# Stepwise redesign of a nanobody against an Omnitrophota cytotoxin

The target was a cytotoxin from an unclassified Candidatus Omnitrophota bacterium; the chain used may be only one domain of it.

Target sequence: MRVFYFNSFLRVFKKFSCQQQAQINSAVAGFISCLENKTPASSGIGLKKLTSQLWEIRIGIDLRVVFSIDQDALNLVFIGNHDEIRKYLKHNNR

Starting nanobody, the first baseline: DVQLQESGGGLVQAGGSLRLSCAASGSVSDLLMMGWWRQAPGKEREFVARILPSGYTRLADSVKGRFTISIDSAENTLALQMNRLKPEDTAVYYCFALGDGEYWGQGTQVTVSS

Co-folded model of the target and the binder:
């Protein structure tokens, strides 16, 4: 599975500490492993559909990743809390 | 909420064919993917096949060329066509779906006799 990181994701990601970045990367890798069918999805994956093409997955207490899947490519679109995602979708999902 | 019910399992001789079906009900339009896993006695559950909303499919190497996964969106039915069955294909086959959570069927037994 190919993985693409959008600039909207990277701009927020680079503001996290090194420790937080490592935790985010680990959670994303676990999700990719699930999508590649290497492990079954675990209970409480925190997956929610946001639009016809966008989804969110919970990766921390107040942290979520917005993504899409196009054919066999995973697009990492945005990362933030609930309010930041709501604001992002209102501004950018036209 | 999604409910999954498998059918079509049974006993078949080696070289034979079976078609498994998985009826999906509930919020099926919100599924990220659907697929099949299997578990033989004393073994870990293993991936068989999955399909994405785009129609893109992936099959495990052990079943590639013999199995085909498809979905009938009009009936919300996932299918697994299993051809040239081998004794090694003997397992309980589970339908799964990933959406707002993970959903599993109860499983259907496939037994391939030599």
């Amino acid at each position: 599975m190919r993985v693409f990181y959008f600039n909207s994701f990277l701009r927020v990601f680079k503001k996290f500490s090194c420790q937080q970045q490592a935790q985010i990367n680990s959670a994303v890798a676990g999700f990719i492993s699930c999508l590649e069918n290497k492990t079954p999805a675990s209970s409480g994956i925190g997956l929610k559909k946001l639009t016809s093409q966008l989804w969110e997955i919970r990766i921390g207490i107040d942290l979520r990743v917005v993504f899409s899947i196009d054919q066999d490519a995973l697009n990492l679109v945005f990362i933030g809390n609930h309010d930041e995602i709501r604001k992002y979708l209102k501004h950018n999902n036209r | 909420d999604v409910q999954l019910q498998e059918s079509g399992g049974g006993l078949v001789q080696a070289g034979g064919s079976l078609r498994l079906s998985c009826a999906a009900s509930g919020s099926v339009s919100d599924l990220l993917m659907m697929g099949w896993w299997r578990q033989a006695p004393g073994k870990e559950r293993e991936f068989v096949a999955r399909i994405l909303p785009s129609g893109y499919t992936r099959l495990a190497d052990s079943v590639k060329g013999r199995f085909t996964i498809s979905i009938d969106s009009a009936e919300n039915t996932l299918a697994l066509q299993m051809n040239r069955l081998k004794p090694e294909d003997t397992a309980v086959y589970y339908c799964f779906a990933l959406g707002d959570g993970e959903y599993w069927g109860q499983g259907t037994q496939v037994t391939v006799s030599s």

Every structure and every binding outcome that follows was computed; none of it was measured in a laboratory.

## Step 1: S29Y/Y56F

We began with two mutations, S29Y in the first binding loop (CDR1) and Y56F in the second (CDR2). Together they were expected to leave binding about as it was, so the baseline stayed put. S29 had used its backbone to hydrogen-bond the target's K49, and Y29 did the same, since that bond doesn't depend on the side chain. At 56, both rings packed against the target's Q71 and D72. The tyrosine hydroxyl had made no hydrogen bond there, which probably explains why losing it cost so little.

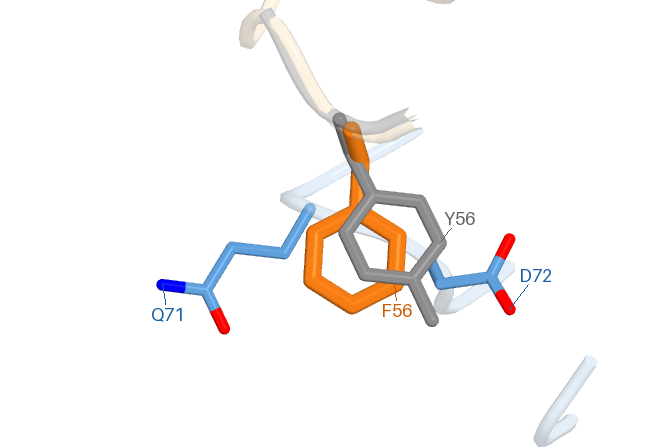
Close-up of Y56F near the target's Q71 and D72, with the old side chain in gray, the new one in orange and the target's residues in blue. In every panel, a dashed line is a polar contact in that particular model; a bond that most other predictions lack is treated as absent in the text.

## Step 2: D30F/L52Q

Next came D30F in CDR1 and L52Q in CDR2. The predicted affinity of the D30F/L52Q variant, set against the baseline, came out about even, and neither mutation was kept. D30 had packed on the target's K49; F30 made only light contact with K49 and W55. Q52 did the reverse. Where L52 had just grazed I69 and Q71 of the target, the glutamine packed on Q71 and hydrogen-bonded its backbone. A loss at one position may have offset a gain at the other, though the pair can't be separated.

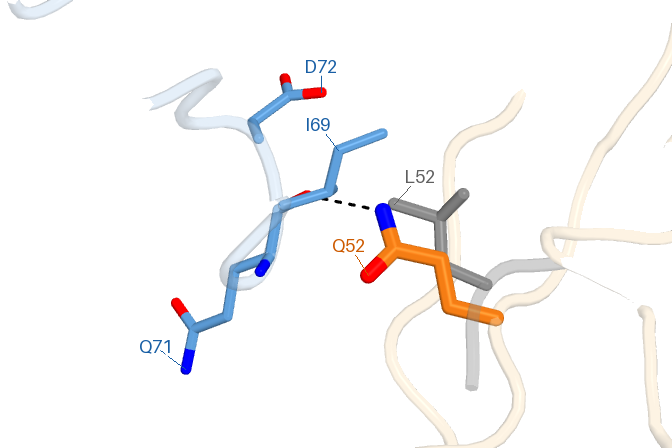
Close-up of L52Q with the target's I69, Q71 and D72.

## Step 3: S29D/P53L

This step paired S29D in CDR1 with P53L in CDR2. Entry S29D/P53L — predicted effect: favorable for binding. Both mutations went into the new baseline. D29 kept the backbone hydrogen bond to the target's K49, and it also placed a negative charge near that lysine. P53 had made no steady contact, whereas L53 packed on the target's W55. Nearby, L32 now reached the target's F31, and the S54 side chain hydrogen-bonded the backbone of Q71. The likeliest reason is the added greasy contact with W55, but the two mutations were never tested apart.

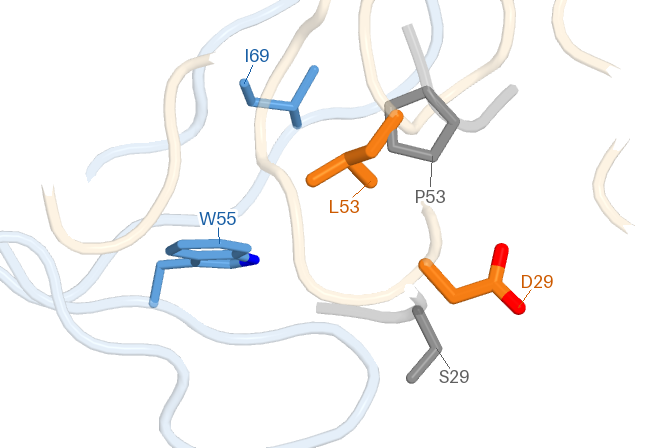
Close-up of S29D and P53L with the target's W55 and I69.

## Step 4: L52R/S54Y/F96M

Three mutations went in together: L52R and S54Y in CDR2, and F96M in the third loop, CDR3. For this variant, we'd expect binding to be far weaker than the baseline's, so all three were dropped. R52 did gain a salt bridge with the target's D72. Y54, however, lost the serine's hydrogen bond to the Q71 backbone and its packing on D70 and Q71, keeping only loose contacts. M96 gave up the light touch F96 had on N37, and M33 no longer packed on L35. One new charge pair apparently couldn't make up for those losses.

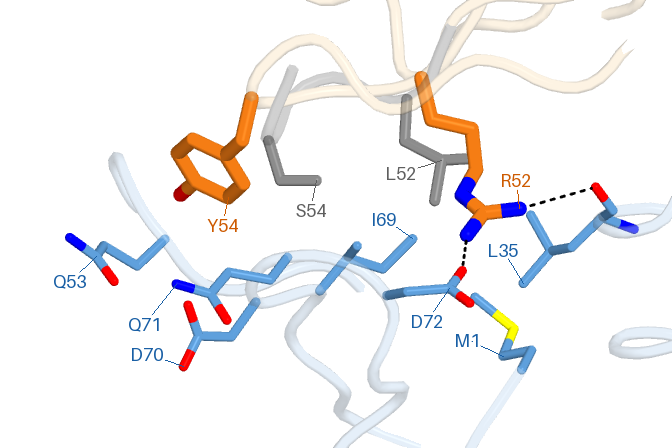
Close-up of S54Y and L52R with the target's M1, L35, Q53, I69, D70, Q71 and D72.

## Step 5: D29Q/Y56K

Here D29Q in CDR1 was joined by Y56K in CDR2. The pair was expected to weaken binding, and the baseline held. The direct contacts hardly moved: Q29 kept the backbone bond to the target's K49, and K56 still packed on Q71 and D72. What did go was the packing of M33 on the target's L35. Q29 also removed a negative charge beside a lysine, which may have mattered, but the contacts alone don't settle it.

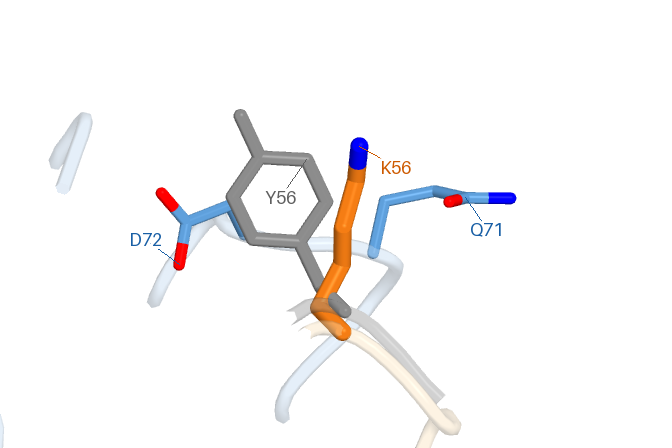
Close-up of Y56K with the target's Q71 and D72.

## Step 6: L98F/D100K

Both mutations in this step, L98F and D100K, sat in CDR3. The predicted affinity of the variant, set against the baseline, came out behind, and the baseline was unchanged. L98 had packed on the target's L47; F98 turned to C34 and I45 instead. D100 had only brushed I45 and L47, and K100 barely kept the second of those. The salt bridge between the binder's D30 and the target's K49 also disappeared. Putting a positive charge close to the target's K48 and K49 was probably unhelpful, since like charges repel.

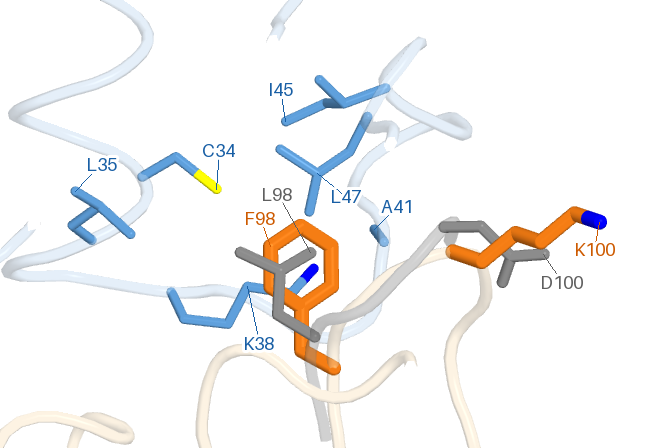
Close-up of L98F and D100K with the target's C34, L35, K38, A41, I45 and L47.

## Step 7: D29G/Y56S

Positions 29 and 56 came up again, this time as D29G and Y56S. Entry D29G/Y56S — predicted effect: neutral for binding, or close to it. The baseline carried on without them. G29 preserved the backbone hydrogen bond to the target's K49. S56, though much smaller than tyrosine, still packed on Q71 and D72 and added a hydrogen bond to D72. The framework residue W37 also picked up packing on P40, and R58 on E36. The new polar contact may have made up for the lost bulk.

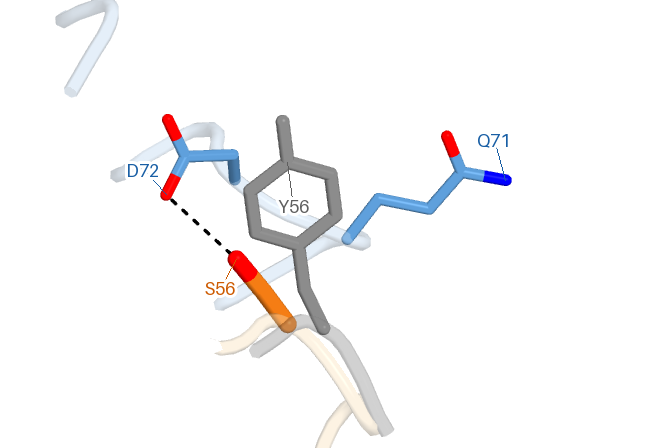
Close-up of Y56S with the target's Q71 and D72.

## Step 8: L31D/L52I

We then had L31D in CDR1 with L52I in CDR2. For this variant, we'd expect binding to be weaker than the baseline's, and neither mutation was adopted. D31 grazed the target's W55 just as L31 had. I52 packed properly on I69, which looked like a gain, but L32 lost its own packing on I69 and L53 came away from W55. The net effect was probably less greasy contact, although an acid beside W55 may have added to the cost.

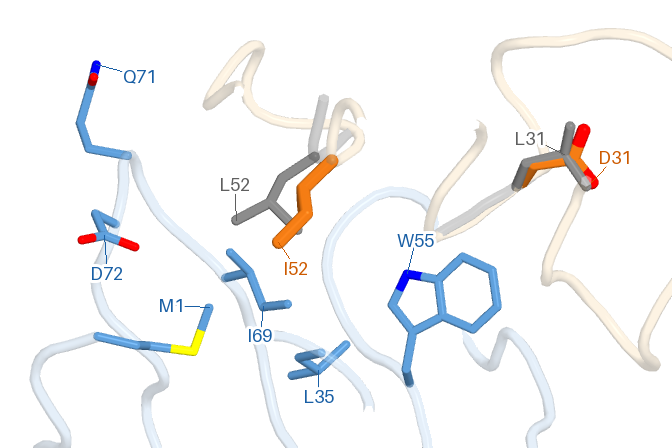
Close-up of L52I and L31D with the target's M1, L35, W55, I69, Q71 and D72.

## Step 9: S54E/G99I/E102F

This triple spanned two loops: S54E in CDR2, then G99I and E102F in CDR3. It was expected to weaken binding badly, so the baseline remained. In the baseline, the side chains of S54 and E102 hydrogen-bonded the backbones of the target's Q71 and A41 respectively, while G99 lightly touched L47 and W55. For the variant, the model found no placement it could trust, so there are no new contacts to interpret. Phenylalanine at 102 can't form the glutamate's side-chain hydrogen bond, but blame can't be divided among the three.

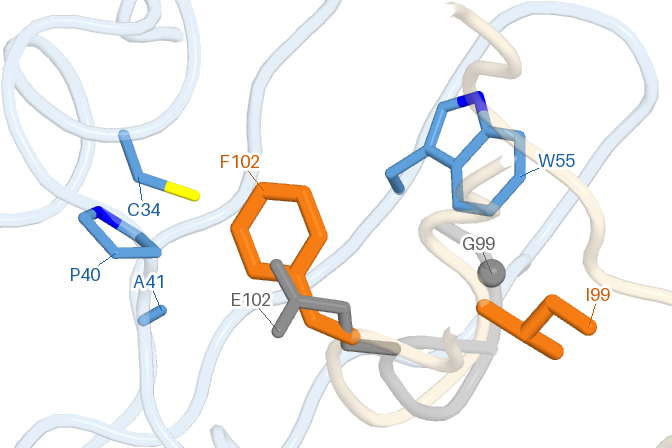
Close-up of E102F and G99I with the target's C34, P40, A41 and W55.

## Step 10: L52V/E102Y

L52V in CDR2 and E102Y in CDR3 were tried next. The predicted affinity of the L52V/E102Y variant, set against the baseline, came out behind; the baseline stood. Y102 still packed on the target's A41 but lost the hydrogen bond to its backbone. V52, a shorter side chain, only skimmed I69. Around them, L32 let go of F31, L53 of W55, and S54 of its packing on Q71. The lost hydrogen bond and the thinner greasy contact both fit the result.

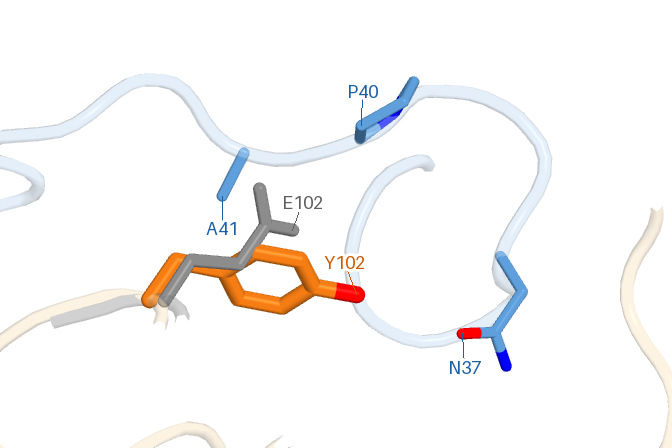
Close-up of E102Y with the target's N37, P40 and A41.

## Step 11: L31Y/R50F

This step combined L31Y in CDR1 with R50F in CDR2. Entry L31Y/R50F — predicted effect: unfavorable for binding. The mutations were set aside. Y31 touched the target's W55 as lightly as leucine had. R50 had been doing much more: a salt bridge with D72, a hydrogen bond to the L35 backbone, and packing on N37. F50 packed on K38 instead. The backbone bond from D29 to K49 vanished too, and R58 ended up near K38, positive beside positive. An uncharged ring couldn't pair with D72, which is the likeliest reason.

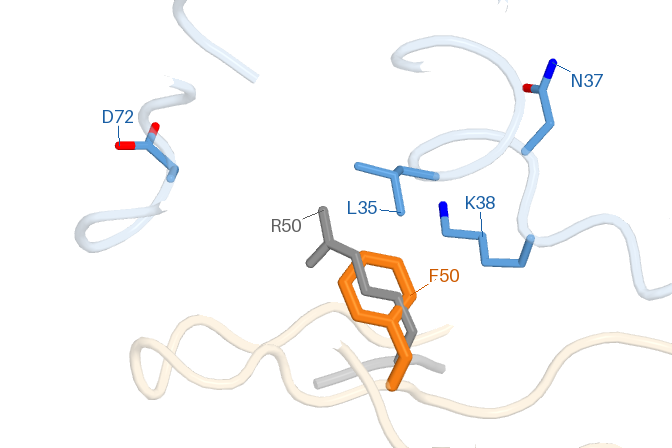
Close-up of R50F with the target's L35, N37, K38 and D72.

## Step 12: Y56L/G99S

Y56L in CDR2 was paired with G99S in CDR3. For this variant, we'd expect binding to be far weaker than the baseline's, and the baseline did not change. That is hard to read from the contacts. L56 packed on the target's Q71 and D72 as tyrosine had, and S99 grazed L47 and W55 just like glycine. D30 even gained packing on K49, and R58 on E36. The only recorded loss was S54's packing on Q71, which seems too small to account for so large a drop.

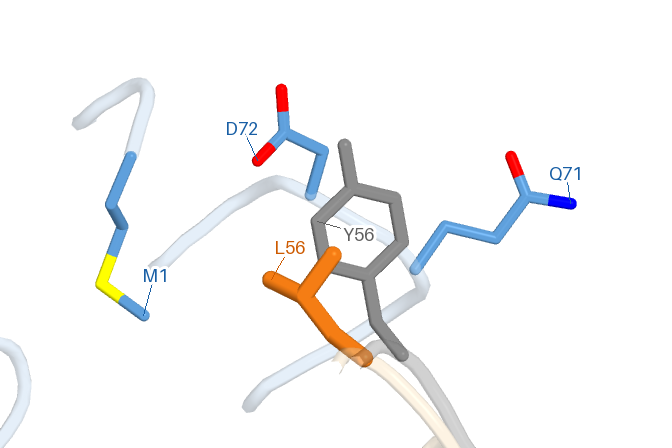
Close-up of Y56L with the target's M1, Q71 and D72.

## Step 13: L31M/Y56A

The same two loops were altered again, with L31M in CDR1 and Y56A in CDR2. The pair was expected to improve binding, and both mutations joined the baseline. M31 kept the leucine's light touch on the target's W55. A56, tiny as it was, still packed on Q71 and D72. The one visible gain was next door, where L52 now packed on I69. Trimming the bulky tyrosine may have helped L52 settle, but these contacts explain the improvement only in part.

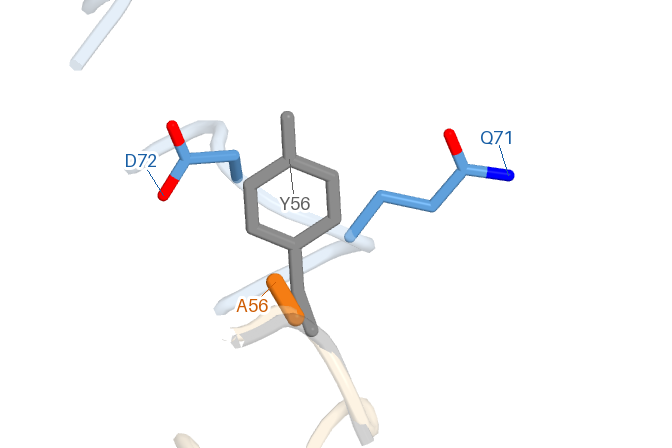
Close-up of Y56A with the target's Q71 and D72.

## Step 14: D29L/L32R

Two CDR1 mutations followed, D29L and L32R. The predicted affinity of the D29L/L32R variant, set against the baseline, came out far behind, and both were discarded. In the baseline, L32 was buried among the target's F31, L47, W55, F67 and I69, while D29 lightly touched K49. The model had no trustworthy placement for the variant. A charged arginine is a poor match for such a greasy pocket, which is the probable reason, with D29L as a possible contributor.

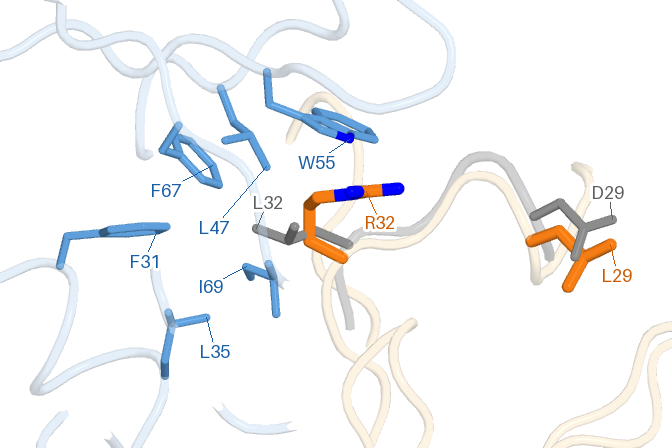
Close-up of L32R and D29L with the target's F31, L35, L47, W55, F67 and I69.

## Step 15: R50T/S54G/R58H

Three CDR2 mutations came together: R50T, S54G and R58H. Entry R50T/S54G/R58H — predicted effect: strongly unfavorable for binding. The baseline was retained. T50 kept packing on the target's N37 and hydrogen-bonded it, but lost the salt bridge with D72 and the bond to the L35 backbone. G54 had no side chain to bond the Q71 backbone. H58 no longer packed on E36 or bonded its backbone. New contacts from W37 to P40 and from E102 to S42 didn't compensate, probably because so many polar anchors went at once.

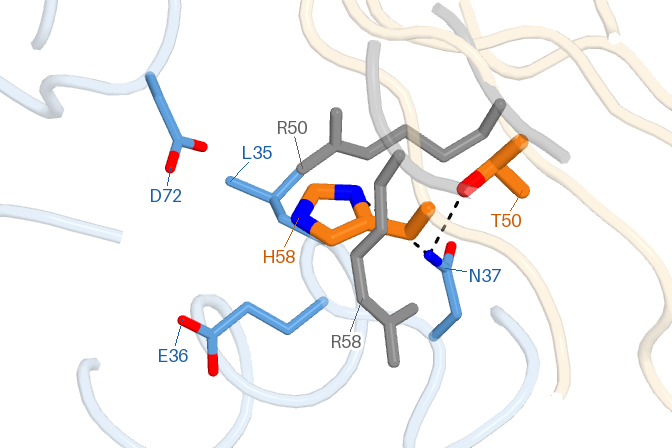
Close-up of R50T and R58H with the target's L35, E36, N37 and D72.

## Step 16: L53K/L98W/D100E

Next, L53K in CDR2 was combined with L98W and D100E in CDR3. For this variant, we'd expect binding to be stronger than the baseline's, and all three mutations were carried forward. W98 packed on the target's F31, C34, A41, I45 and L47, where L98 had reached only L47. E100 packed on K48 and hydrogen-bonded the K49 backbone, and F96 gained packing on A41. K53, by contrast, gave up W55 and sat near K49, like charge by like charge. The broad tryptophan and the longer acid probably outweighed that, though no variant isolated them.

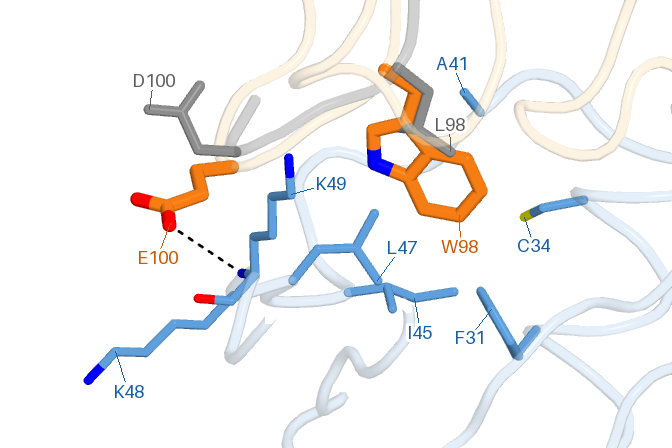
Close-up of L98W and D100E with the target's F31, C34, A41, I45, L47, K48 and K49.

## Step 17: M31V/L32E

CDR1 was revisited with M31V and L32E. This pair was expected to weaken binding severely, so the baseline kept M31 and L32. Leucine at 32 had been packed against the target's F31, L47, W55, F67 and I69. With glutamate there, the model again gave no placement worth trusting. As with arginine, a charge facing that greasy cluster is the likely problem; the part played by M31V is unknown.

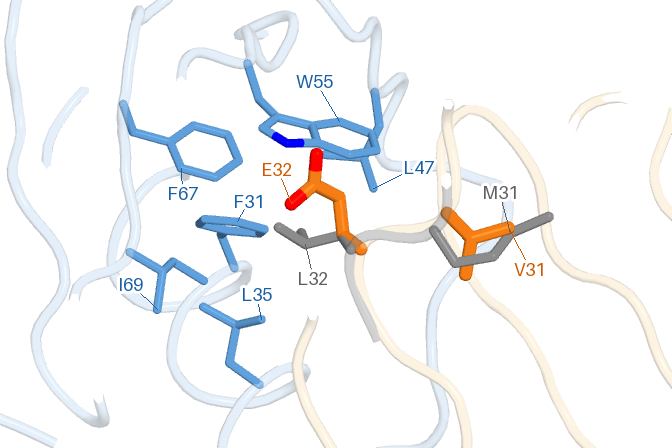
Close-up of L32E and M31V, with the variant laid onto the earlier design's pose, and the target's F31, L35, L47, W55, F67 and I69.

## Step 18: L32M/F96W/G99I

L32M in CDR1 was tested with F96W and G99I in CDR3. The predicted affinity of this triple, set against the baseline, came out far behind, and the baseline stayed. M32 held on to the target's L47, W55, F67 and I69 but lost F31. W96 only brushed A41, where F96 had packed, and I99 lost its predecessor's touch on L47. K53 did gain packing on W55. These are modest changes for so large a drop, so the contacts explain it only partly.

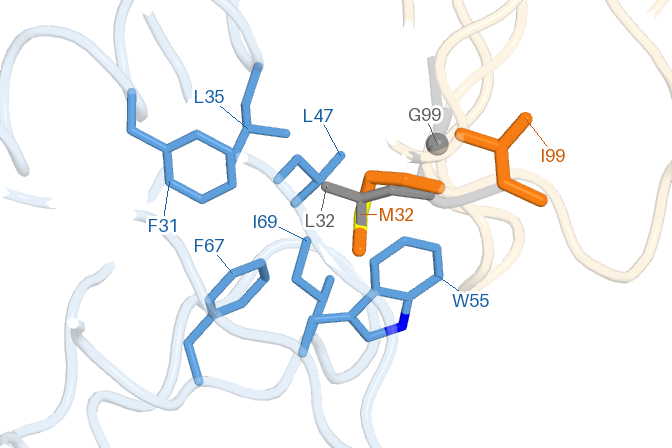
Close-up of L32M and G99I with the target's F31, L35, L47, W55, F67 and I69.

## Step 19: L32V/R50K

The next pair was L32V in CDR1 and R50K in CDR2. Entry L32V/R50K — predicted effect: unfavorable for binding. The baseline again held. V32, shorter than leucine, lost the target's F31 and I69. K50 hydrogen-bonded the backbones of C34, L35 and N37, but gave up the salt bridge with D72. R58 took over that salt bridge and, in doing so, lost its packing on E36. Keeping the positive charge at 50 was evidently not enough here, and the smaller greasy side chain at 32 probably added to the loss.

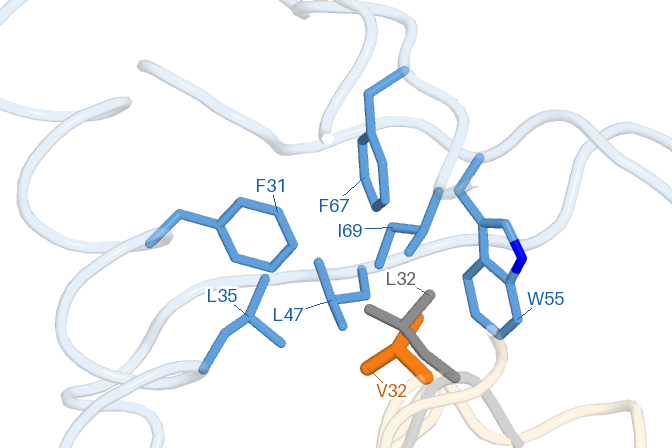
Close-up of L32V with the target's F31, L35, L47, W55, F67 and I69.

## The final design

The best design was the baseline from step 16, carrying S29D, L31M, P53K, Y56A, L98W and D100E relative to the start. Its binding was predicted to be far stronger than the starting design's.

Final sequence: DVQLQESGGGLVQAGGSLRLSCAASGSVDDMLMMGWWRQAPGKEREFVARILKSGATRLADSVKGRFTISIDSAENTLALQMNRLKPEDTAVYYCFAWGEGEYWGQGTQVTVSS

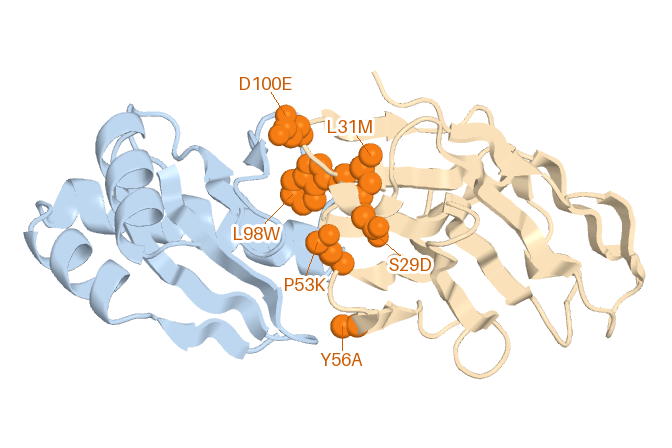
The whole final complex, with the target in pale blue, the binder in pale orange, and the side chains that differ from the start as orange spheres.

## What this target wants from a binder

The predictions favor a greasy center with polar and charged anchors around it. At the center, position 32 wants leucine against the target's F31, L47, W55, F67 and I69. Arginine and glutamate there came with severe predicted losses, and methionine and valine lost part of the contact, always with other mutations present. Position 98 favors a broad aromatic: tryptophan came with a gain, while phenylalanine, tested beside D100K, did not.

Around that center, R50 is worth keeping for the target's D72 and the L35 backbone; phenylalanine, threonine and lysine all appeared in weaker variants. S54 and E102 are best left alone too, as each bonds the target's backbone and every replacement tried came with a loss. Near K48 and K49, an acid at position 100 looks better than a lysine.

Other positions are more forgiving or less clear. Position 29 bonds K49 through its backbone, so several side chains kept that contact, though leucine appeared in a much weaker variant. Position 56 tolerated phenylalanine and serine, and alanine came with a gain. Position 53 improved in company with leucine and then lysine, so its own preference is unresolved. G99 is safest unchanged, since both serine and isoleucine appeared only in far weaker variants, for reasons the contacts don't show.

What to avoid, then, is charge in the greasy pocket, loss of the arginine at 50, and added positive charge in CDR3 beside the target's lysines.